# An antibody Fv against a VapC45 PIN-like domain

The target was a VapC45 PIN-like domain-containing protein from Verrucomicrobiota.

Target sequence: MRIYFDENFSHRIVSGMSEFQKAKPSEGISVIWTPDEFGKGAKDEEWSIVLTQDINIHRTRAQWEMCQQNKIGIFFFKPPRAGWSHWVIVREVVNRWEEIKLLAKQKRPFGFVIEQRKKKIVPL

Starting Fv, with VH and VL each numbered sequentially: VH: QVQLVQSGAEVKKPGASVKVSCKASGYTFTRHNMNWVRQAPGQGLEWIGVIVPKYNKTWLDQKFKDRVTITVDKSTSTAYMELSSLRSEDTAVYYCARNDKTYNFFDYWGQGTLVTVSS VL: EIVLTQSPATLSLSPGERATLSCRASESVDYLDEDLLNWFQQKPGQPPKLLIHAADFLESGVPSRFSGSGSGTDFTLTISSLEPEDFAVYFCQQAGSDVFTFGGGTKVEIK

The two are predicted to dock like this:
């Protein structure tokens, strides 16, 4: 399983999560930062899971339909009104990681939203 | 630093087409969606549609779907809007406007392009 | 399509007075517990300038005399004490659907 972080995440956060995940090699999970187009020329399993902070992933019909057609699983980290501060988004990613990995096993396509003040990860 | 520079004013006859350009600078072009909005003289604002440059995908207001084509050239960081079968009621200032990534508002606007359709 | 109705169409006031502008949506503009309604100021020959997003979030560099309020379908822009530069046209805009719509505008003019 490959978990991609969209370019709206700092590369440093992604590198950190990649190192943490390497402590569990038997889980078969790779953590990747990608500023590039996803779904292009990749296998479904390689492009299946994307973490993003971009509201347009759901609110722009053209973008949402592209995700559905390419059978992509989305985890949308909804930004707070003032945006994510560095340490807040780090804590949020770490605290939600196990639930993300569990939900990521569901049949694609899917979409979930993660909100700072809400414990539950809920469907979009 | 972010700048959207549009092509110059145009005068067209009914039935013609017009293609307006919007050159972006100061940011990574493929990371923000680009909208087109028009404003007839003394009137309000009307959203035309949006392009997702990363995927070259568009979404248009239904009233424009048969007459408007929105495109991008990633190599020049330029968006285009073409409106065909022009009518006098298409006389307006046409704006490009960039989406904010977080809350989906238009954070930067082009200077506008006046399109005049007259017989 | 979500229709936005602004009132009044014209508001004639003097500097120092309080301006209250209304925007009513034909249906809720709520998305993920945020009211996705924005306010813009436009002066002649200029593109719109964003003042407020998400109903009440004041943009950086916008004077504190501007404030937004409301929820669901009824929204208000308030200018607590009008300055000479505040005489302009004000538009609301919704992003609660995948088709953006704008209100017809309220012109704030000098009495």

All structures and outcomes here were computed predictions, and none came from an assay.

## CDR-H3 and its neighbouring loops

What VH T102Y did, basically, was boost predicted binding. In CDR-H3, the threonine had rested against the target's Pro79. Tyrosine kept that contact, reached target Gln53 and Trp84, hydrogen-bonded to Gln53, and paired its backbone with that of target Asn56. A long ring with a polar tip probably suited this partly polar surface. The mutant became the current lead.

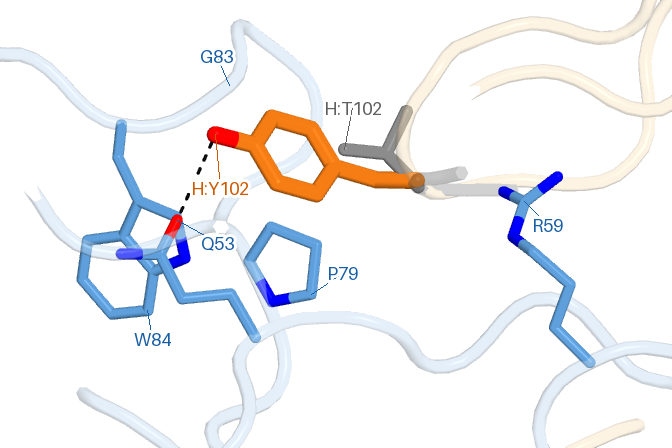
VH T102Y, with the old side chain in gray, the new one in orange, and target Gln53, Arg59, Pro79, Gly83 and Trp84 in blue. Dashes in these pictures mark polar contacts in a single prediction; the text follows the consensus of the predictions, so the two can differ.

Summary for VH D100P/VL S97N: a large predicted setback. VH Asp100 had only grazed the target's Arg59, and proline made no lasting contact. In CDR-L3, Ser97 had brushed target Ile57, whereas asparagine formed a backbone hydrogen bond to Arg59. VH Tyr103 lost its hold on target Ile55 and Asn56. Proline restricts the backbone and may have distorted CDR-H3, though this pair alone could not assign the blame.

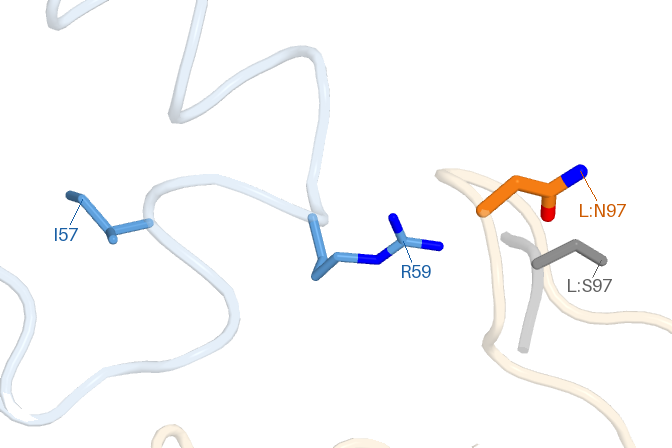
VL S97N, shown with target Ile57 and Arg59.

What VH D100T/VL D56L did to modelled binding was weaken it sharply. VH Thr100 was as marginal a contact as the aspartate, merely skimming the target's Asn56. Leucine in CDR-L2 gave up the salt bridge from VL Asp56 to target Arg81, and VH Tyr103 slipped off target Pro79. The lost charge pair was a plausible cause, but both poor mutants had also removed VH Asp100, which may have supported its loop.

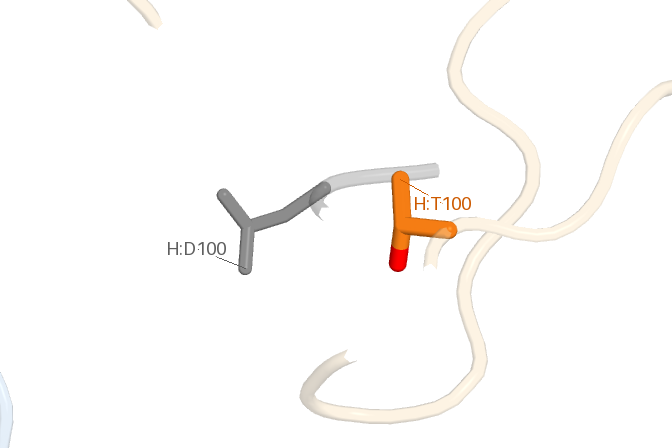
VH D100T, with no target residue near enough to be drawn.

## The light-chain loops along Ile55 to Arg61

What VL Y31W did, basically, was raise predicted affinity. In the current lead, this CDR-L1 tyrosine hydrogen-bonded to the backbone of the target's Ile55 and lay against Ile57. Tryptophan preserved both interactions and extended to Thr60, while VH Thr30 gained a backbone hydrogen bond to target Arg59. The indole presumably helped by covering more surface while still offering a hydrogen-bond donor. The substitution was carried forward.

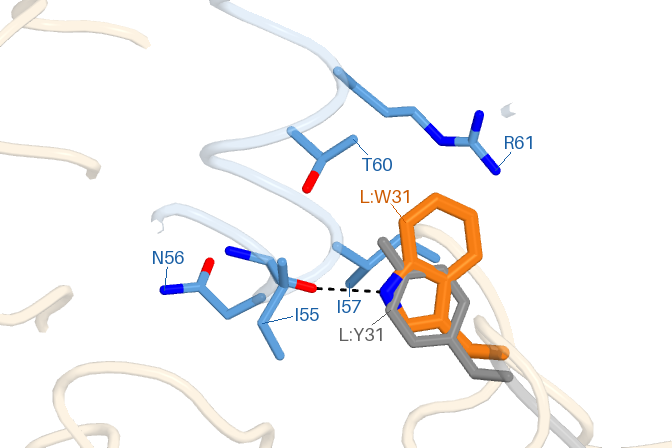
VL Y31W beside target Ile55, Asn56, Ile57, Thr60 and Arg61.

Summary for VL D98H/F100L: a setback in computed binding. In CDR-L3, histidine added contacts with the target's Ile57 and His58 but forfeited the salt bridge that Asp98 had made with target Arg61. Phe100 had covered both Ile57 and His58, and the smaller leucine reached only His58. Either loss could have outweighed the new contacts.

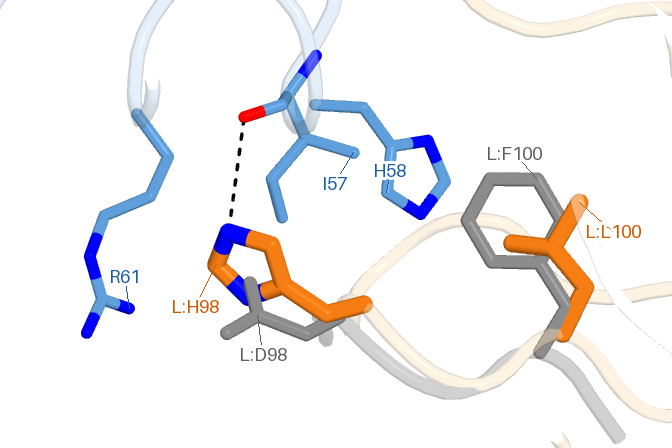
VL D98H/F100L with target Ile57, His58 and Arg61.

## CDR-H3 at the Lys78 to Arg81 loop

What VH Y103R/N104G did to predicted binding was leave it about as it was. Tyr103 had lain along the target's Ile55 and the stretch from Lys78 to Arg81. Arginine still packed against Ile55 and Arg81 and hydrogen-bonded to the target backbone, but brought a positive charge near Lys78. Glycine shed the contacts of Asn104 with target Ile57 and only brushed Asn56. Gains and losses may have cancelled, and the current lead stood.

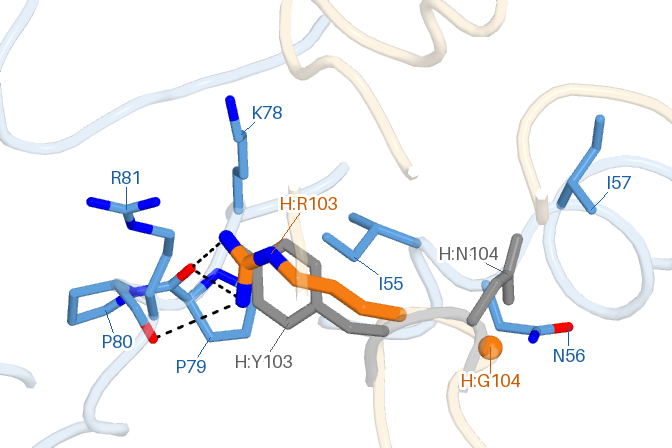
VH Y103R/N104G near target Ile55, Asn56, Ile57 and Lys78 to Arg81.

What VH Y103R/VL W31Y did, basically, was leave expected binding unchanged. The arginine sat much as before, keeping the hydrogen bond to the backbone of target Pro79. VL Tyr31 still touched target Ile57 and hydrogen-bonded to Thr60 in place of Ile55. That replacement bond may have softened the loss of tryptophan, although the contacts did not fully explain why reversing an earlier gain cost nothing evident. Neither substitution was kept.

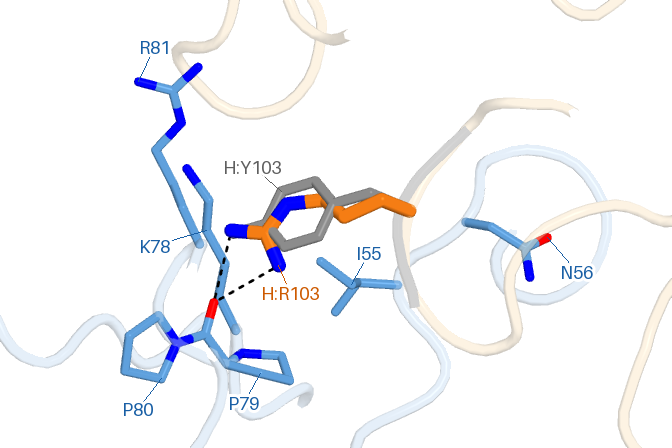
VH Y103R with target Ile55, Asn56 and Lys78 to Arg81.

Summary for VH Y103L: a neutral change in the prediction. Leucine lost the tyrosine's broad packing and its hydrogen bond to the target's Pro79, making only glancing contact with Ile55, Asn56 and Arg81. Elsewhere, VH Lys54 gained a salt bridge to target Asp6. Taken with the arginine mutants, this suggested that Tyr103 contributed less than its extensive contacts implied.

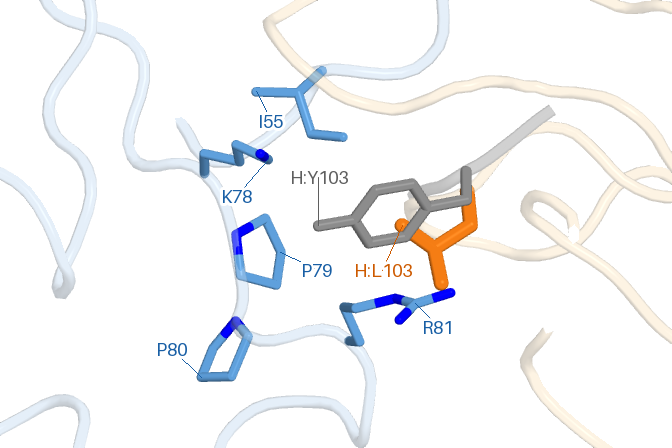
VH Y103L beside target Ile55 and Lys78 to Arg81.

## The site between Gln53 and Pro79

What VH Y102G did to computed binding was weaken it. Tyrosine had packed against the target's Gln53, Ile55 and Pro79, whereas glycine barely reached Ile55 and Asn56. The backbone pairing with Asn56 also disappeared, suggesting that the ring both filled the site and steadied the loop.

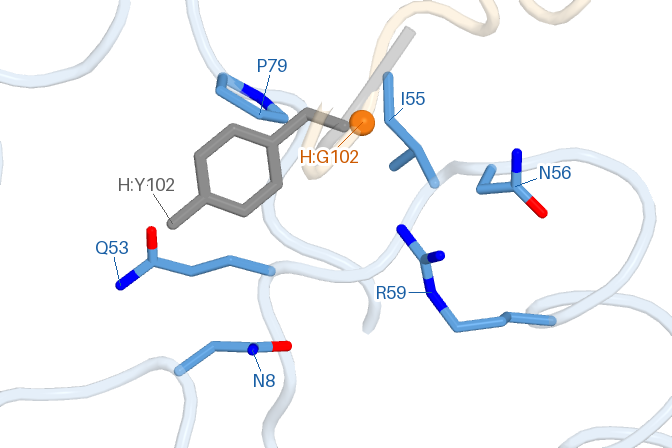
VH Y102G among target Asn8, Gln53, Ile55, Asn56, Arg59 and Pro79.

What VH Y102H did, basically, was hold predicted binding level. Histidine no longer packed against the target's Ile55, but it retained Gln53, Pro79 and the pairing with Asn56, and hydrogen-bonded to the Gln53 backbone. Since threonine and glycine had both fared worse than tyrosine, a ring spanning Gln53 and Pro79 appeared to be the useful feature. Tyrosine stayed in the current lead.

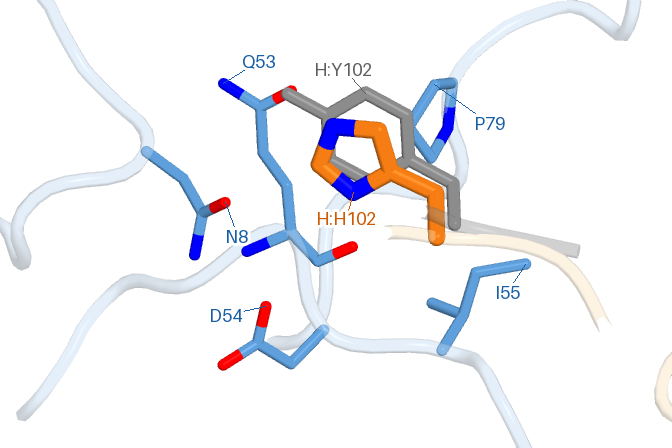
VH Y102H with target Asn8, Gln53, Asp54, Ile55 and Pro79.

## The hydrophobic surface at Ile55, Ile57 and Phe76

Summary for VL L32M/L36Y: a predicted improvement. In CDR-L1, Leu32 had packed against the target's Ile55 and made a backbone hydrogen bond to Lys78. Methionine kept both and also reached target Phe76, perhaps because its unbranched chain could adapt to the surface. Tyr36 lightly touched Ile55, where leucine had made no stable contact. VL Trp31 and VH Trp59 also settled against target Arg61. The substitutions were not tested separately, and both entered the current lead.

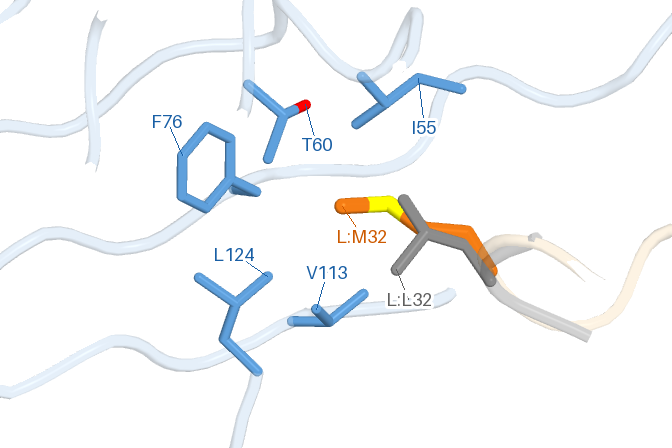
VL L32M with target Ile55, Thr60, Phe76, Val113 and Leu124.

What VL F100L did to expected binding was weaken it. Phenylalanine had packed against the target's Ile57 and His58, while leucine only grazed His58. VH Lys101 and Asn104 also lost contacts with target Asn56, although Asn104 gained a hydrogen bond there. A hydrophobic side chain alone was apparently insufficient without the ring's reach, which may also have explained part of the earlier VL D98H/F100L setback.

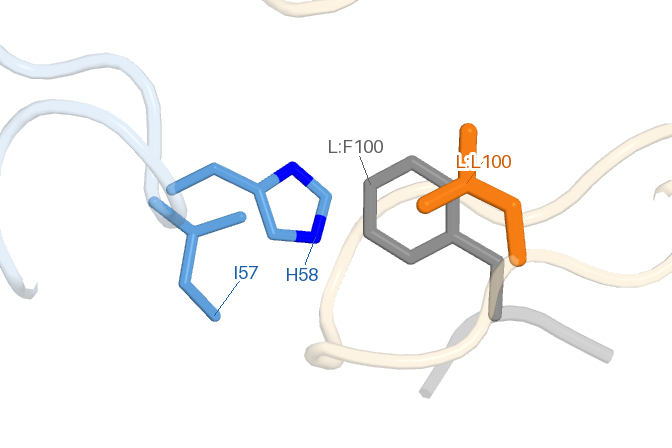
VL F100L beside target Ile57 and His58.

## The loops around Asn56 to Arg59

What VH N33F did, basically, was cut predicted binding severely. This CDR-H1 asparagine had hydrogen-bonded to the target's Asn56 and packed against Arg59. Phenylalanine touched Asn56, His58 and Arg59 but could not supply the hydrogen bond. VH Asn104 came away from target Ile57, and VH Trp59 from Arg61. The ring probably crowded a site better suited to a small polar group.

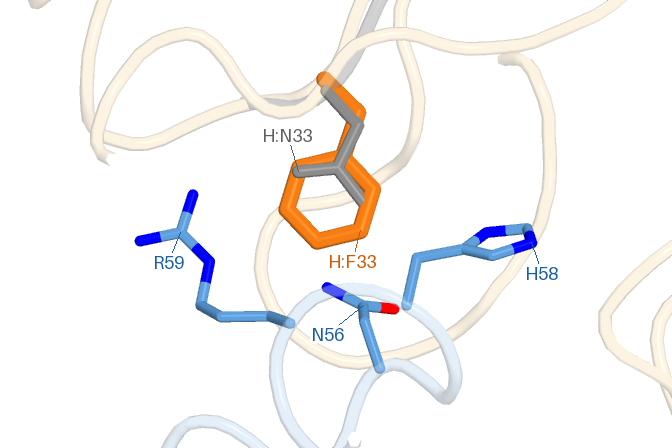
VH N33F with target Asn56, His58 and Arg59.

Summary for VL S97N: a neutral change in modelled binding. Serine and asparagine alike only skimmed the target's Ile57 and His58, so the current lead was retained. Although the background had changed, this pointed to the proline as the likelier cause of the large loss with VH D100P/VL S97N.

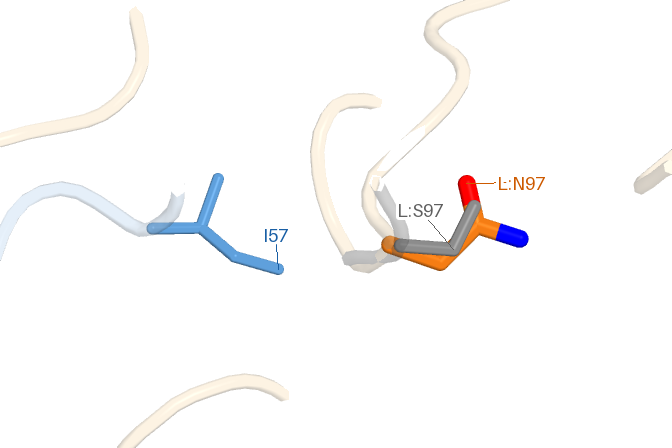
VL S97N near target Ile57.

What VL W31Y/M32L did to predicted binding was weaken it greatly. The Fv shifted on the target, and both restored residues resumed their starting contacts. Tyr31 faced target Ile55, His58 and Arg59, abandoning the tryptophan's Ile57, Thr60 and Arg61. Leu32 left Ile55 to lie against target Phe76, Lys78 and Val113. VH Asn33 also lost Asn56 and Arg59. Because VL W31Y had been tolerated in another background, the loss probably reflected the shifted pose rather than one side chain alone.

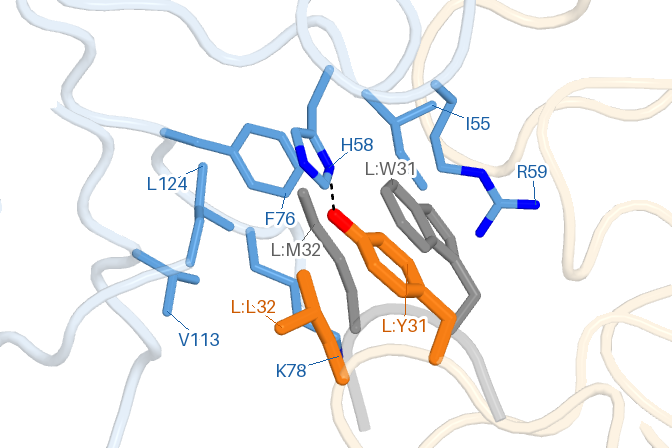
VL W31Y/M32L with target Ile55, His58, Arg59, Phe76, Lys78, Val113 and Leu124.

## The interface as a whole

The best design carried VH T102Y and VL Y31W/L32M/L36Y. It was predicted to bind far better than the starting Fv, with a confidently modelled interface.

Its sequence: VH: QVQLVQSGAEVKKPGASVKVSCKASGYTFTRHNMNWVRQAPGQGLEWIGVIVPKYNKTWLDQKFKDRVTITVDKSTSTAYMELSSLRSEDTAVYYCARNDKYYNFFDYWGQGTLVTVSS VL: EIVLTQSPATLSLSPGERATLSCRASESVDWMDEDYLNWFQQKPGQPPKLLIHAADFLESGVPSRFSGSGSGTDFTLTISSLEPEDFAVYFCQQAGSDVFTFGGGTKVEIK

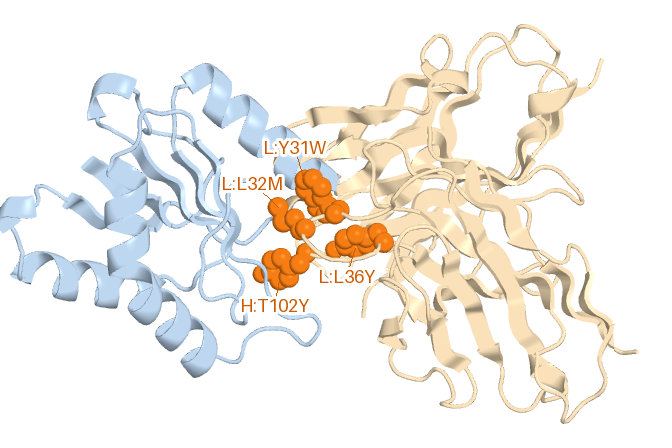
The whole final complex, with the target in pale blue, the binder in pale orange and side chains that differ from the start as orange spheres.

The predictions favored a binder that gripped the target from Gln53 to Arg61 and from Phe76 to Arg81. They preferred tyrosine or histidine at VH 102 across Gln53 and Pro79, phenylalanine at VL 100 over Ile57 and His58, and a small polar asparagine at VH 33 for Asn56. In CDR-L1 they favored tryptophan at VL 31, along with the Met32 and Tyr36 pair near Ile55. The aspartates at VL 56 and VL 98, facing target Arg81 and Arg61, and at VH 100 looked worth keeping, though none was changed alone. VH 103 and VL 97 tolerated the alternatives tried. The changes to avoid, by these predictions, were a bulky ring at VH 33, loss of the ring at VH 102 or VL 100, joint reversion of VL 31 and 32, and probably proline at VH 100.